The target is the cell division protein ZapA from a Bdellovibrionales bacterium. Its site combines an exposed β-strand with a largely hydrophobic helical surface, bordered by acidic residues.

Target sequence: MASIETLIAGKKYVLSSDDSEEHLEEVAQMVAKKIAAIQKDRPNLGLEKASIIAAFDFASLLIKGKKQGQEYRSAILNRAHQMLEKFNSELSASS

The starting design, a 64-residue minibinder: SEESVVEIDVDPAAERIERIIEGEEGEEEEAEEEAEEEEGEEARAAFAIALALVGARALLRFFN

The binder's short strand and flanking residues paired with the backbone of target Val14 and Ser16. Its third helix lay across the hydrophobic surface, from target Leu47 at one end to Leu62 at the other. Every structure and effect described here was computed, and none was confirmed by experiment. Each variant was made from, and compared with, the working design, the best up to that point. All substitutions are in the binder.

## Variant 1

Changing valine 5 to arginine, isoleucine 20 to proline and phenylalanine 62 to isoleucine weakened predicted binding. No reliable pose emerged. Binder Val5 had rested on target Val14, and binder Phe62 on target Leu62, Gly65 and Lys66. Losing that packing may have hurt, as may placing a proline in the first helix.

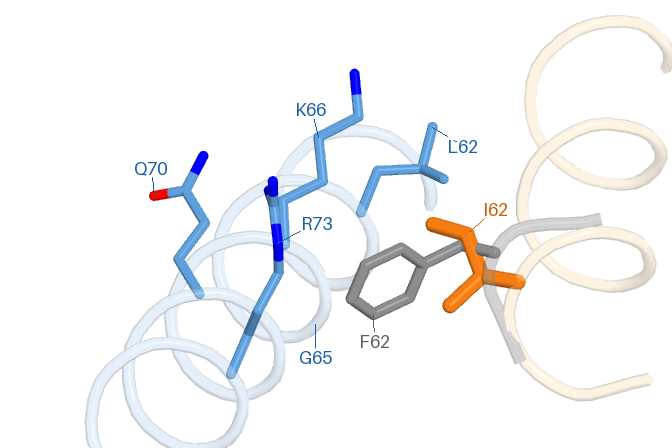
Phenylalanine 62 to isoleucine near target Leu62, Gly65 and Lys66, with the old side chain gray, the new one orange and target residues blue. Only one of the repeated predictions is pictured each time, with dashes for its possible hydrogen bonds; the text counts only contacts that most of the models share.

## Variant 2

With valine 5 to tyrosine, alanine 56 to isoleucine and alanine 58 to tyrosine, the predicted effect was negative. The model could not place the binder with confidence. Binder Ala56 had sat against target Met30 and Phe58, while Ala58 only grazed target Leu62. All the new side chains were larger, but none could be singled out.

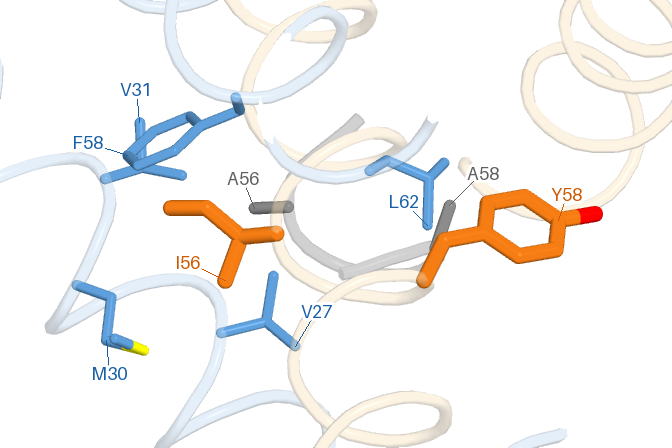
Alanine 56 to isoleucine and alanine 58 to tyrosine, with target Val27, Met30, Val31, Phe58 and Leu62.

## Variant 3

Valine 10 to tyrosine, glutamate 28 to lysine and leucine 51 to methionine made the design less likely to bind, by the model. Its pose was again uncertain. Of the replaced residues, only Val10 had a firm contact, a backbone hydrogen bond to target Ser16, which a bulky ring might have disturbed.

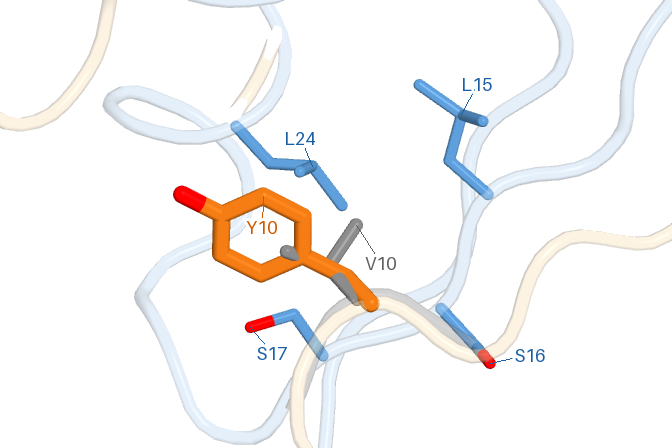
Valine 10 to tyrosine, with target Leu15, Ser16, Ser17 and Leu24.

## Variant 4

Valine 10 to isoleucine and glutamate 24 to glycine were expected to enhance affinity, and both were kept. Binder Ile10 preserved the backbone bond to target Ser16 and added packing on Ser17, although binder Asp11 lost its hydrogen bond to that serine. A slightly longer branched side chain plausibly suited the strand edge. Position 24, in a loop, had no lasting target contact either way.

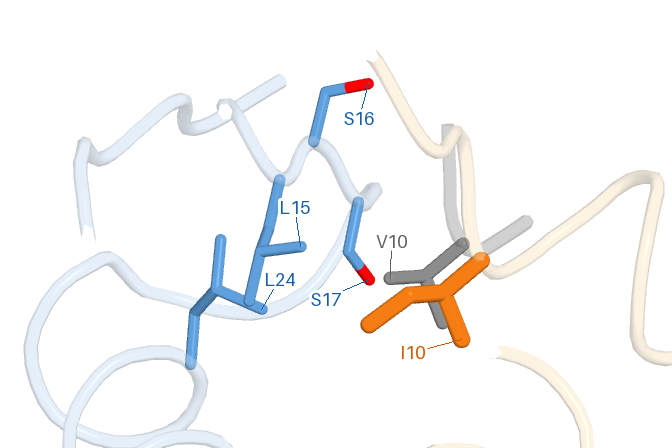
Valine 10 to isoleucine, with target Leu15, Ser16, Ser17 and Leu24.

## Variant 5

Predicted binding was stronger after proline 12 to lysine and glutamate 27 to valine, so both joined the working design. Neither position steadily touched the target, but binder Asp11 regained its hydrogen bond to target Ser17. Replacing the neighboring proline may have let this segment settle, though any such effect was indirect.

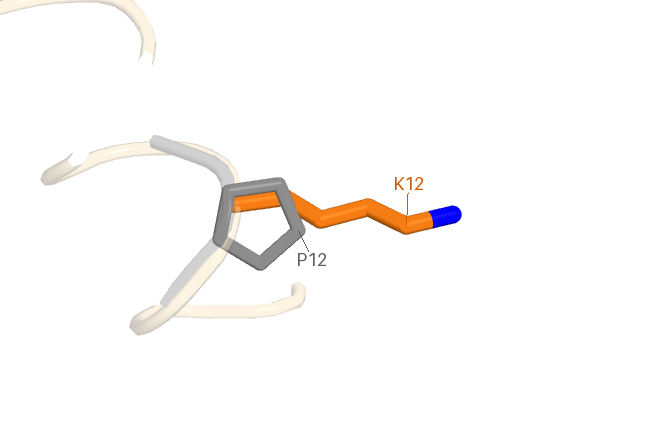
Proline 12 to lysine, with no target residue near enough to be drawn.

## Variant 6

Glutamate 28 to alanine and alanine 48 to leucine had a negative predicted effect and were set aside. Binder Ala48 had contacted target Glu48, Ser51 and Ile52, whereas the leucine missed Ser51. Binder Ala45 also lost target Glu48, while binder Ile10 gained target Leu15. Position 28 stayed clear of the target. These small shifts did not clearly explain the decline.

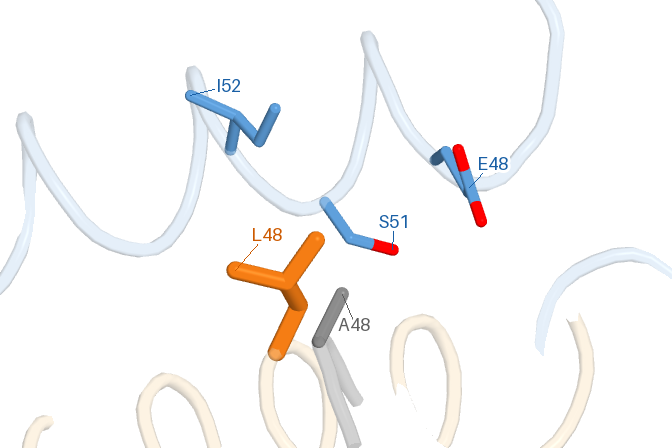
Alanine 48 to leucine, with target Glu48, Ser51 and Ile52.

## Variant 7

Alanine 45 to threonine and alanine 56 to leucine left predicted binding about the same, and neither was adopted from this variant. Binder Thr45 kept the contacts with target Leu47 and Glu48. Binder Leu56 reached beyond target Met30 and Phe58 to Val27 and Val31. However, binder Ala52 and Arg57 lost their packing on those valines, so the leucine may simply have taken over from its neighbors.

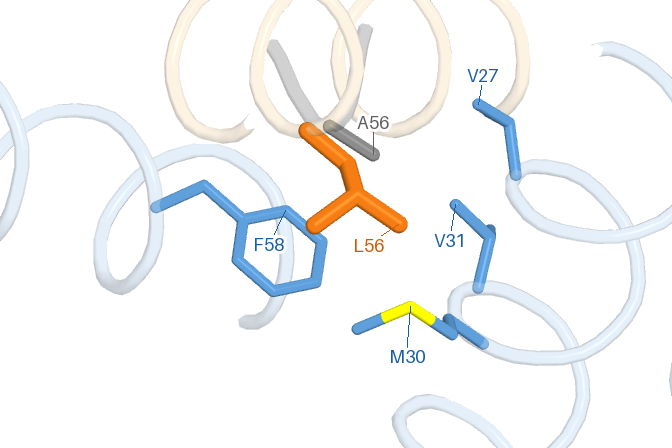
Alanine 56 to leucine, with target Val27, Met30, Val31 and Phe58.

## Variant 8

The predicted effect of glutamate 42 to alanine and leucine 60 to tyrosine was roughly neutral, and the working design stood. The alanine gave up a salt bridge to target Lys11. The tyrosine retained target Glu26, Val27 and Met30 and extended to His23. Either the changes offset each other or neither mattered much.

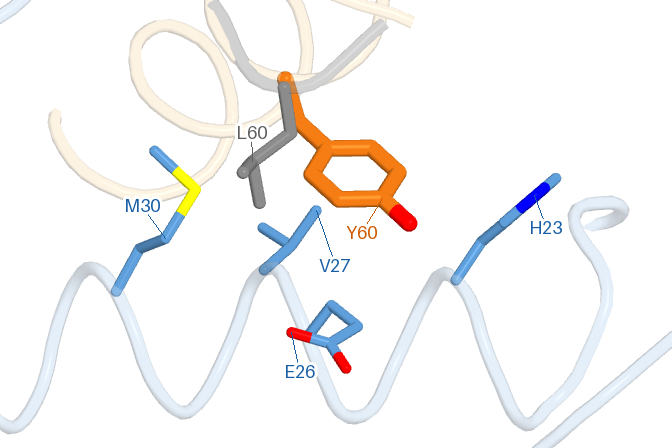
Leucine 60 to tyrosine, with target His23, Glu26, Val27 and Met30 and the old binder laid onto the new pose.

## Variant 9

Alanine 45 to threonine, leucine 51 to alanine and glycine 55 to serine together made binding more likely, by the model, and all were carried forward. Binder Gly55 had only brushed target Phe58, whereas the serine packed against it and target Ala55. Contacts at positions 45 and 51 were unchanged. The serine was thus a plausible contributor, filling a small gap and making the helix less flexible, though it was not tested alone.

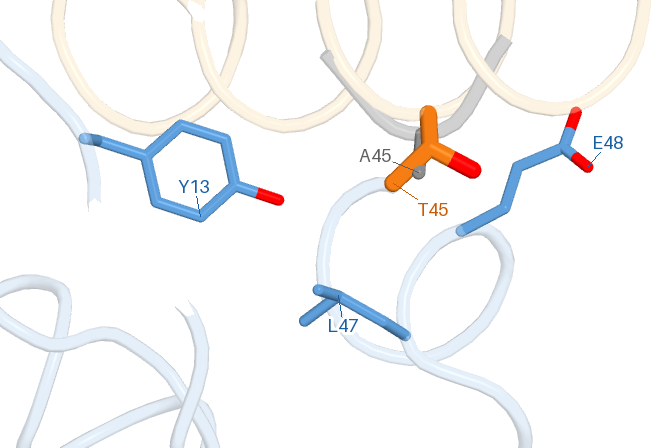
Alanine 45 to threonine, with target Tyr13, Leu47 and Glu48.

## Variant 10

Serine 55 to threonine, alanine 56 to threonine and leucine 59 to isoleucine were expected to reduce affinity and were dropped. Binder Thr55 traded target Ala55 for Ala59, and binder Thr56 traded target Phe58 for Val27 and Val31. Binder Ile59 kept the leucine's partners, but binder Phe62 lost target Leu62. Clustered β-branched residues may have strained the helix, and Thr56 brought a hydroxyl into a nonpolar patch.

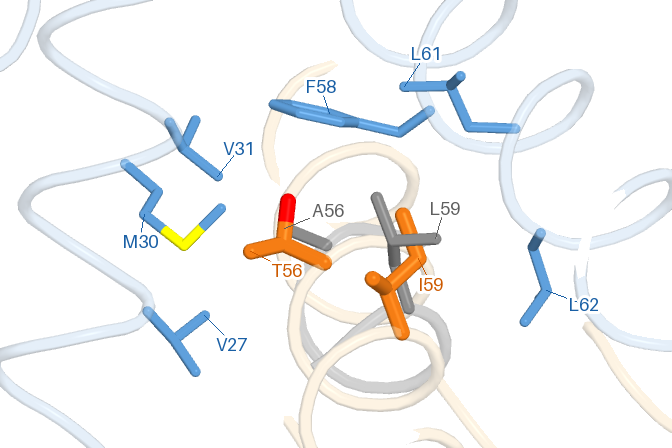
Alanine 56 to threonine and leucine 59 to isoleucine, with target Val27, Met30, Val31, Phe58, Leu61 and Leu62.

## Variant 11

For glutamate 28 to arginine, alanine 31 to phenylalanine and alanine 48 to leucine, the predicted effect was positive, and all entered the working design. The second helix, previously without steady contacts at these positions, now engaged the target. Binder Arg28 lay on target Ile52 and Phe56, and binder Phe31 covered target Ala55 and Ala59, whose small side chains leave room for a ring.

Binder Leu48 contacted target Glu48, Ser51 and Ile52, where the alanine had by then touched only Glu48. Binder Ile21 also gained target Ala59 and Ile63. Since the same leucine appeared in the unfavorable variant 6, the gain probably depended on this wider hydrophobic coverage.

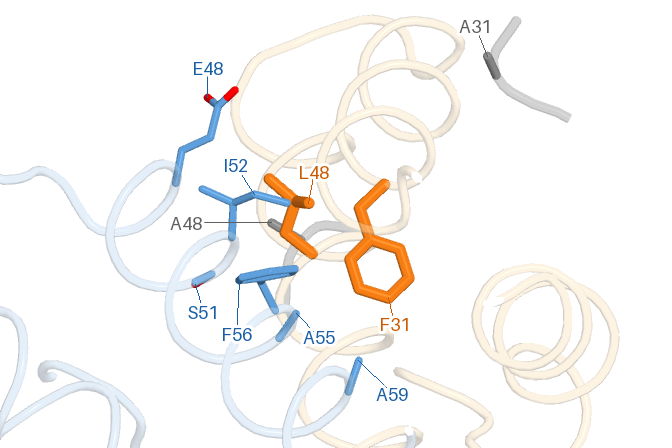
Alanine 48 to leucine and alanine 31 to phenylalanine, with target Glu48, Ser51, Ile52, Ala55, Phe56 and Ala59.

## Variant 12

Predicted binding was much weaker with arginine 44 to lysine, leucine 48 to isoleucine and arginine 57 to glutamate, and none was kept. Binder Lys44 preserved the salt bridge to target Glu48, and Ile48 retained the leucine's partners while adding target Phe87. Binder Arg57 had bonded to target Ser17 and Asp19. The glutamate found target His23 instead, but put negative charge beside Asp19. That repulsion was a likely cause, along with binder Ile21 losing target Ala59 and Ile63.

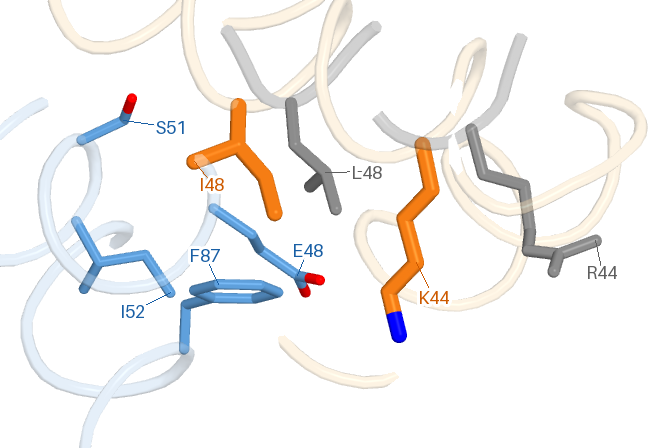
Leucine 48 to isoleucine and arginine 44 to lysine, with target Glu48, Ser51, Ile52 and Phe87 and the old binder laid onto the new pose.

## Variant 13

Glutamate 34 to alanine and alanine 56 to leucine strengthened predicted binding, and both were retained. Binder Leu56 again spanned target Val27, Met30, Val31 and Phe58, while binder Leu60 withdrew from target Glu26 and Val27. Binder Asp11 was no longer close to the like charge of target Asp19. The leucine suited its nonpolar surroundings, but given the neutral variant 7, any benefit may have relied on the intervening changes or on Ala34, which made no steady target contact.

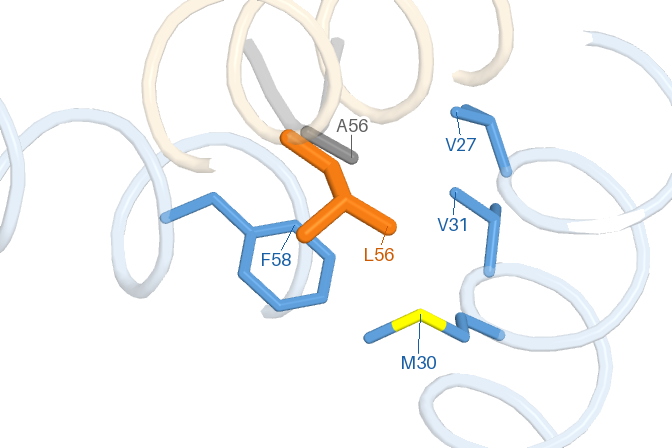
Alanine 56 to leucine, with target Val27, Met30, Val31 and Phe58.

## Variant 14

Glycine 23 to arginine and glutamate 30 to glycine made little difference to predicted affinity and were not adopted. Both positions remained away from the interface. The only new contact was between binder Val5 and target Tyr13.

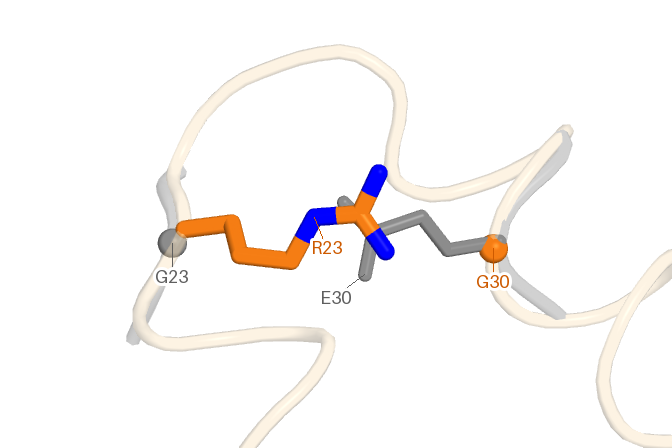
Glycine 23 to arginine and glutamate 30 to glycine, with no target residue near enough to be drawn.

## Variant 15

After glutamate 7 to arginine and arginine 61 to leucine, the design was about as likely to bind, by the model, so it did not advance. Position 7 only skimmed target Val14 in either form. Binder Leu61 gave up the salt bridge to target Asp19 and just reached His23. That bridge appeared dispensable, unless Arg7 compensated.

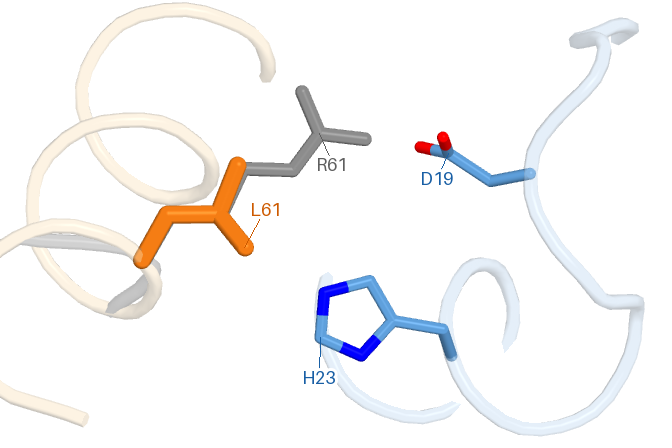
Arginine 61 to leucine, with target Asp19 and His23.

## Variant 16

Leucine 53 to methionine and leucine 56 to methionine produced no clear change in predicted binding, and the leucines stayed. Binder Met53 kept target Leu15, Val27 and Val31 and added Ala28, while Met56 matched the leucine's contacts. This patch seemed to accept either hydrophobic side chain.

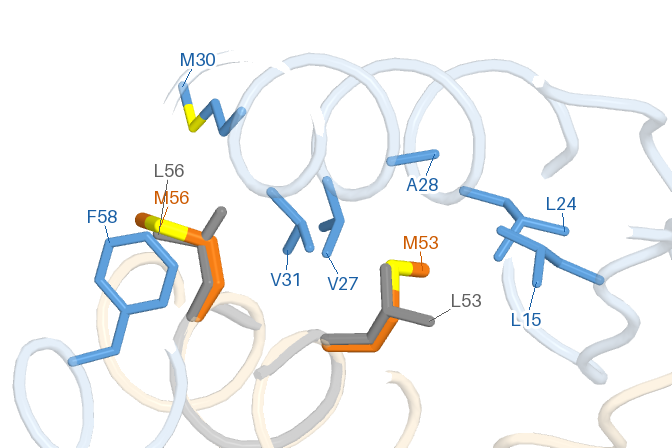
Leucines 53 and 56 to methionine, with target Leu15, Val27, Ala28, Met30, Val31 and Phe58.

## Variant 17

Glutamate 41 to aspartate, arginine 44 to phenylalanine and phenylalanine 62 to histidine were expected to reduce affinity sharply and were discarded. No dependable pose remained. Position 41 kept its negative charge, which had lain near target Glu48, while the arginine that bridged to that residue was gone. Histidine also offered a more polar ring where Phe62 had packed on target Leu62, Gly65 and Lys66. Both ends of the helix may have loosened.

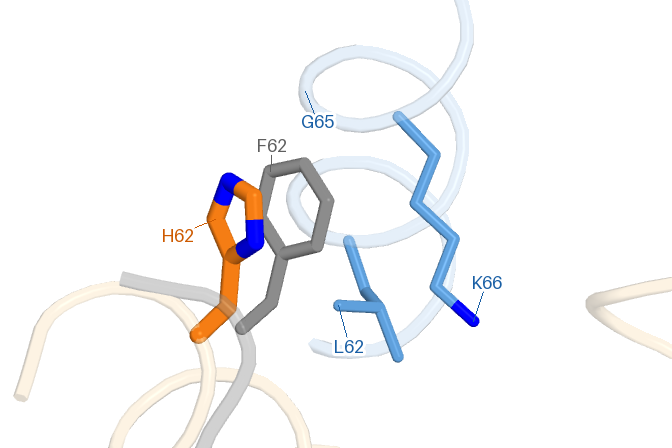
Phenylalanine 62 to histidine, with target Leu62, Gly65 and Lys66.

## Variant 18

Valine 6 to alanine and isoleucine 21 to serine had a strongly negative predicted effect and were not retained. Binder Ala6 still packed on target Tyr13 and held the backbone bond to Val14. Binder Ser21, however, scarcely reached target Ala59 and Ile63, which the isoleucine had covered. Losing that hydrophobic contact was the more evident explanation, although the smaller residue at position 6 may have contributed.

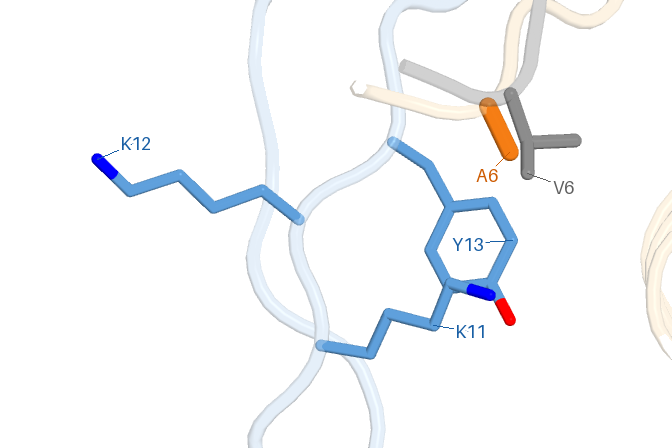
Valine 6 to alanine, with target Lys11, Lys12 and Tyr13.

## Variant 19

With aspartate 11 to histidine, phenylalanine 31 to tyrosine and alanine 58 to tryptophan, the design was far less likely to bind, by the model. Its placement was unresolved. Binder Asp11 had hydrogen-bonded to target Ser17 and the backbone of Asp18, and binder Phe31 had occupied a nonpolar spot over target Ala55 and Ala59. Disturbing either could have hurt, as could a large ring at position 58 beside target Leu62, a feature shared with variant 2.

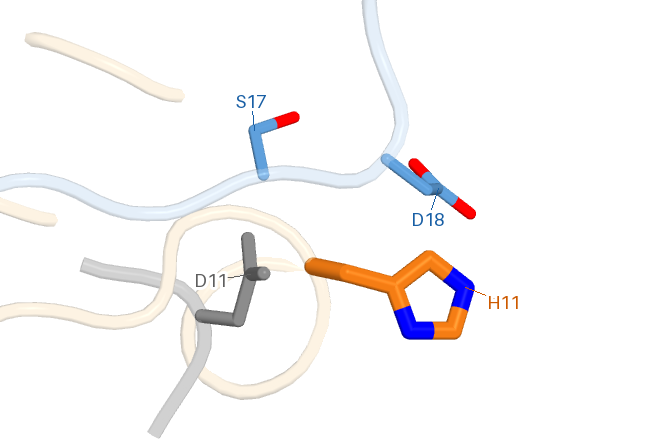
Aspartate 11 to histidine, with target Ser17 and Asp18.

## The final design

The best design was variant 13, which accumulated the substitutions of variants 4, 5, 9, 11 and 13. Its predicted binding was much stronger than the starting design's, and its interface was modelled with confidence.

Final sequence: SEESVVEIDIDKAAERIERIIEGGEGVREEFEEAAEEEEGEEARTAFLIAAALVSLRALLRFFN

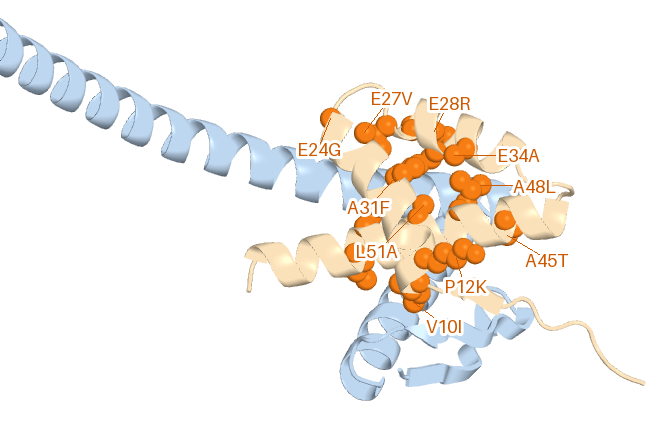
The whole final complex, with the target pale blue, the binder pale orange and side chains that differ from the start as orange spheres.

## What the predictions favor

The predictions favor backbone pairing from binder positions 6, 8 and 10 to target Val14 and Ser16, with a branched aliphatic residue at 10 and Asp11 bonding to the adjoining target Ser17 and Asp18.

Along the third helix, they favor leucine or methionine at 53 and 56 against the patch around target Val27 and Val31, small residues at 52 and 55, and hydrophobic Ile49, Leu59 and Phe62. Binder Ile21, Arg28, Phe31 and Leu48 together extend coverage across target Ile52, Ala55, Phe56, Ala59 and Ile63. At the acidic borders, binder Arg44 suits target Glu48 and binder Arg57 suits the region of target Ser17 and Asp19, while binder Arg61 appears more replaceable.

The features to avoid are an acid at binder position 57, a small polar residue at 21, large aromatics at 10 or 58, proline in the middle of the first helix, clustered β-branched residues at 55, 56 and 59, and isoleucine or histidine in place of Phe62. Each was tested alongside other substitutions, so these cautions remain inferences.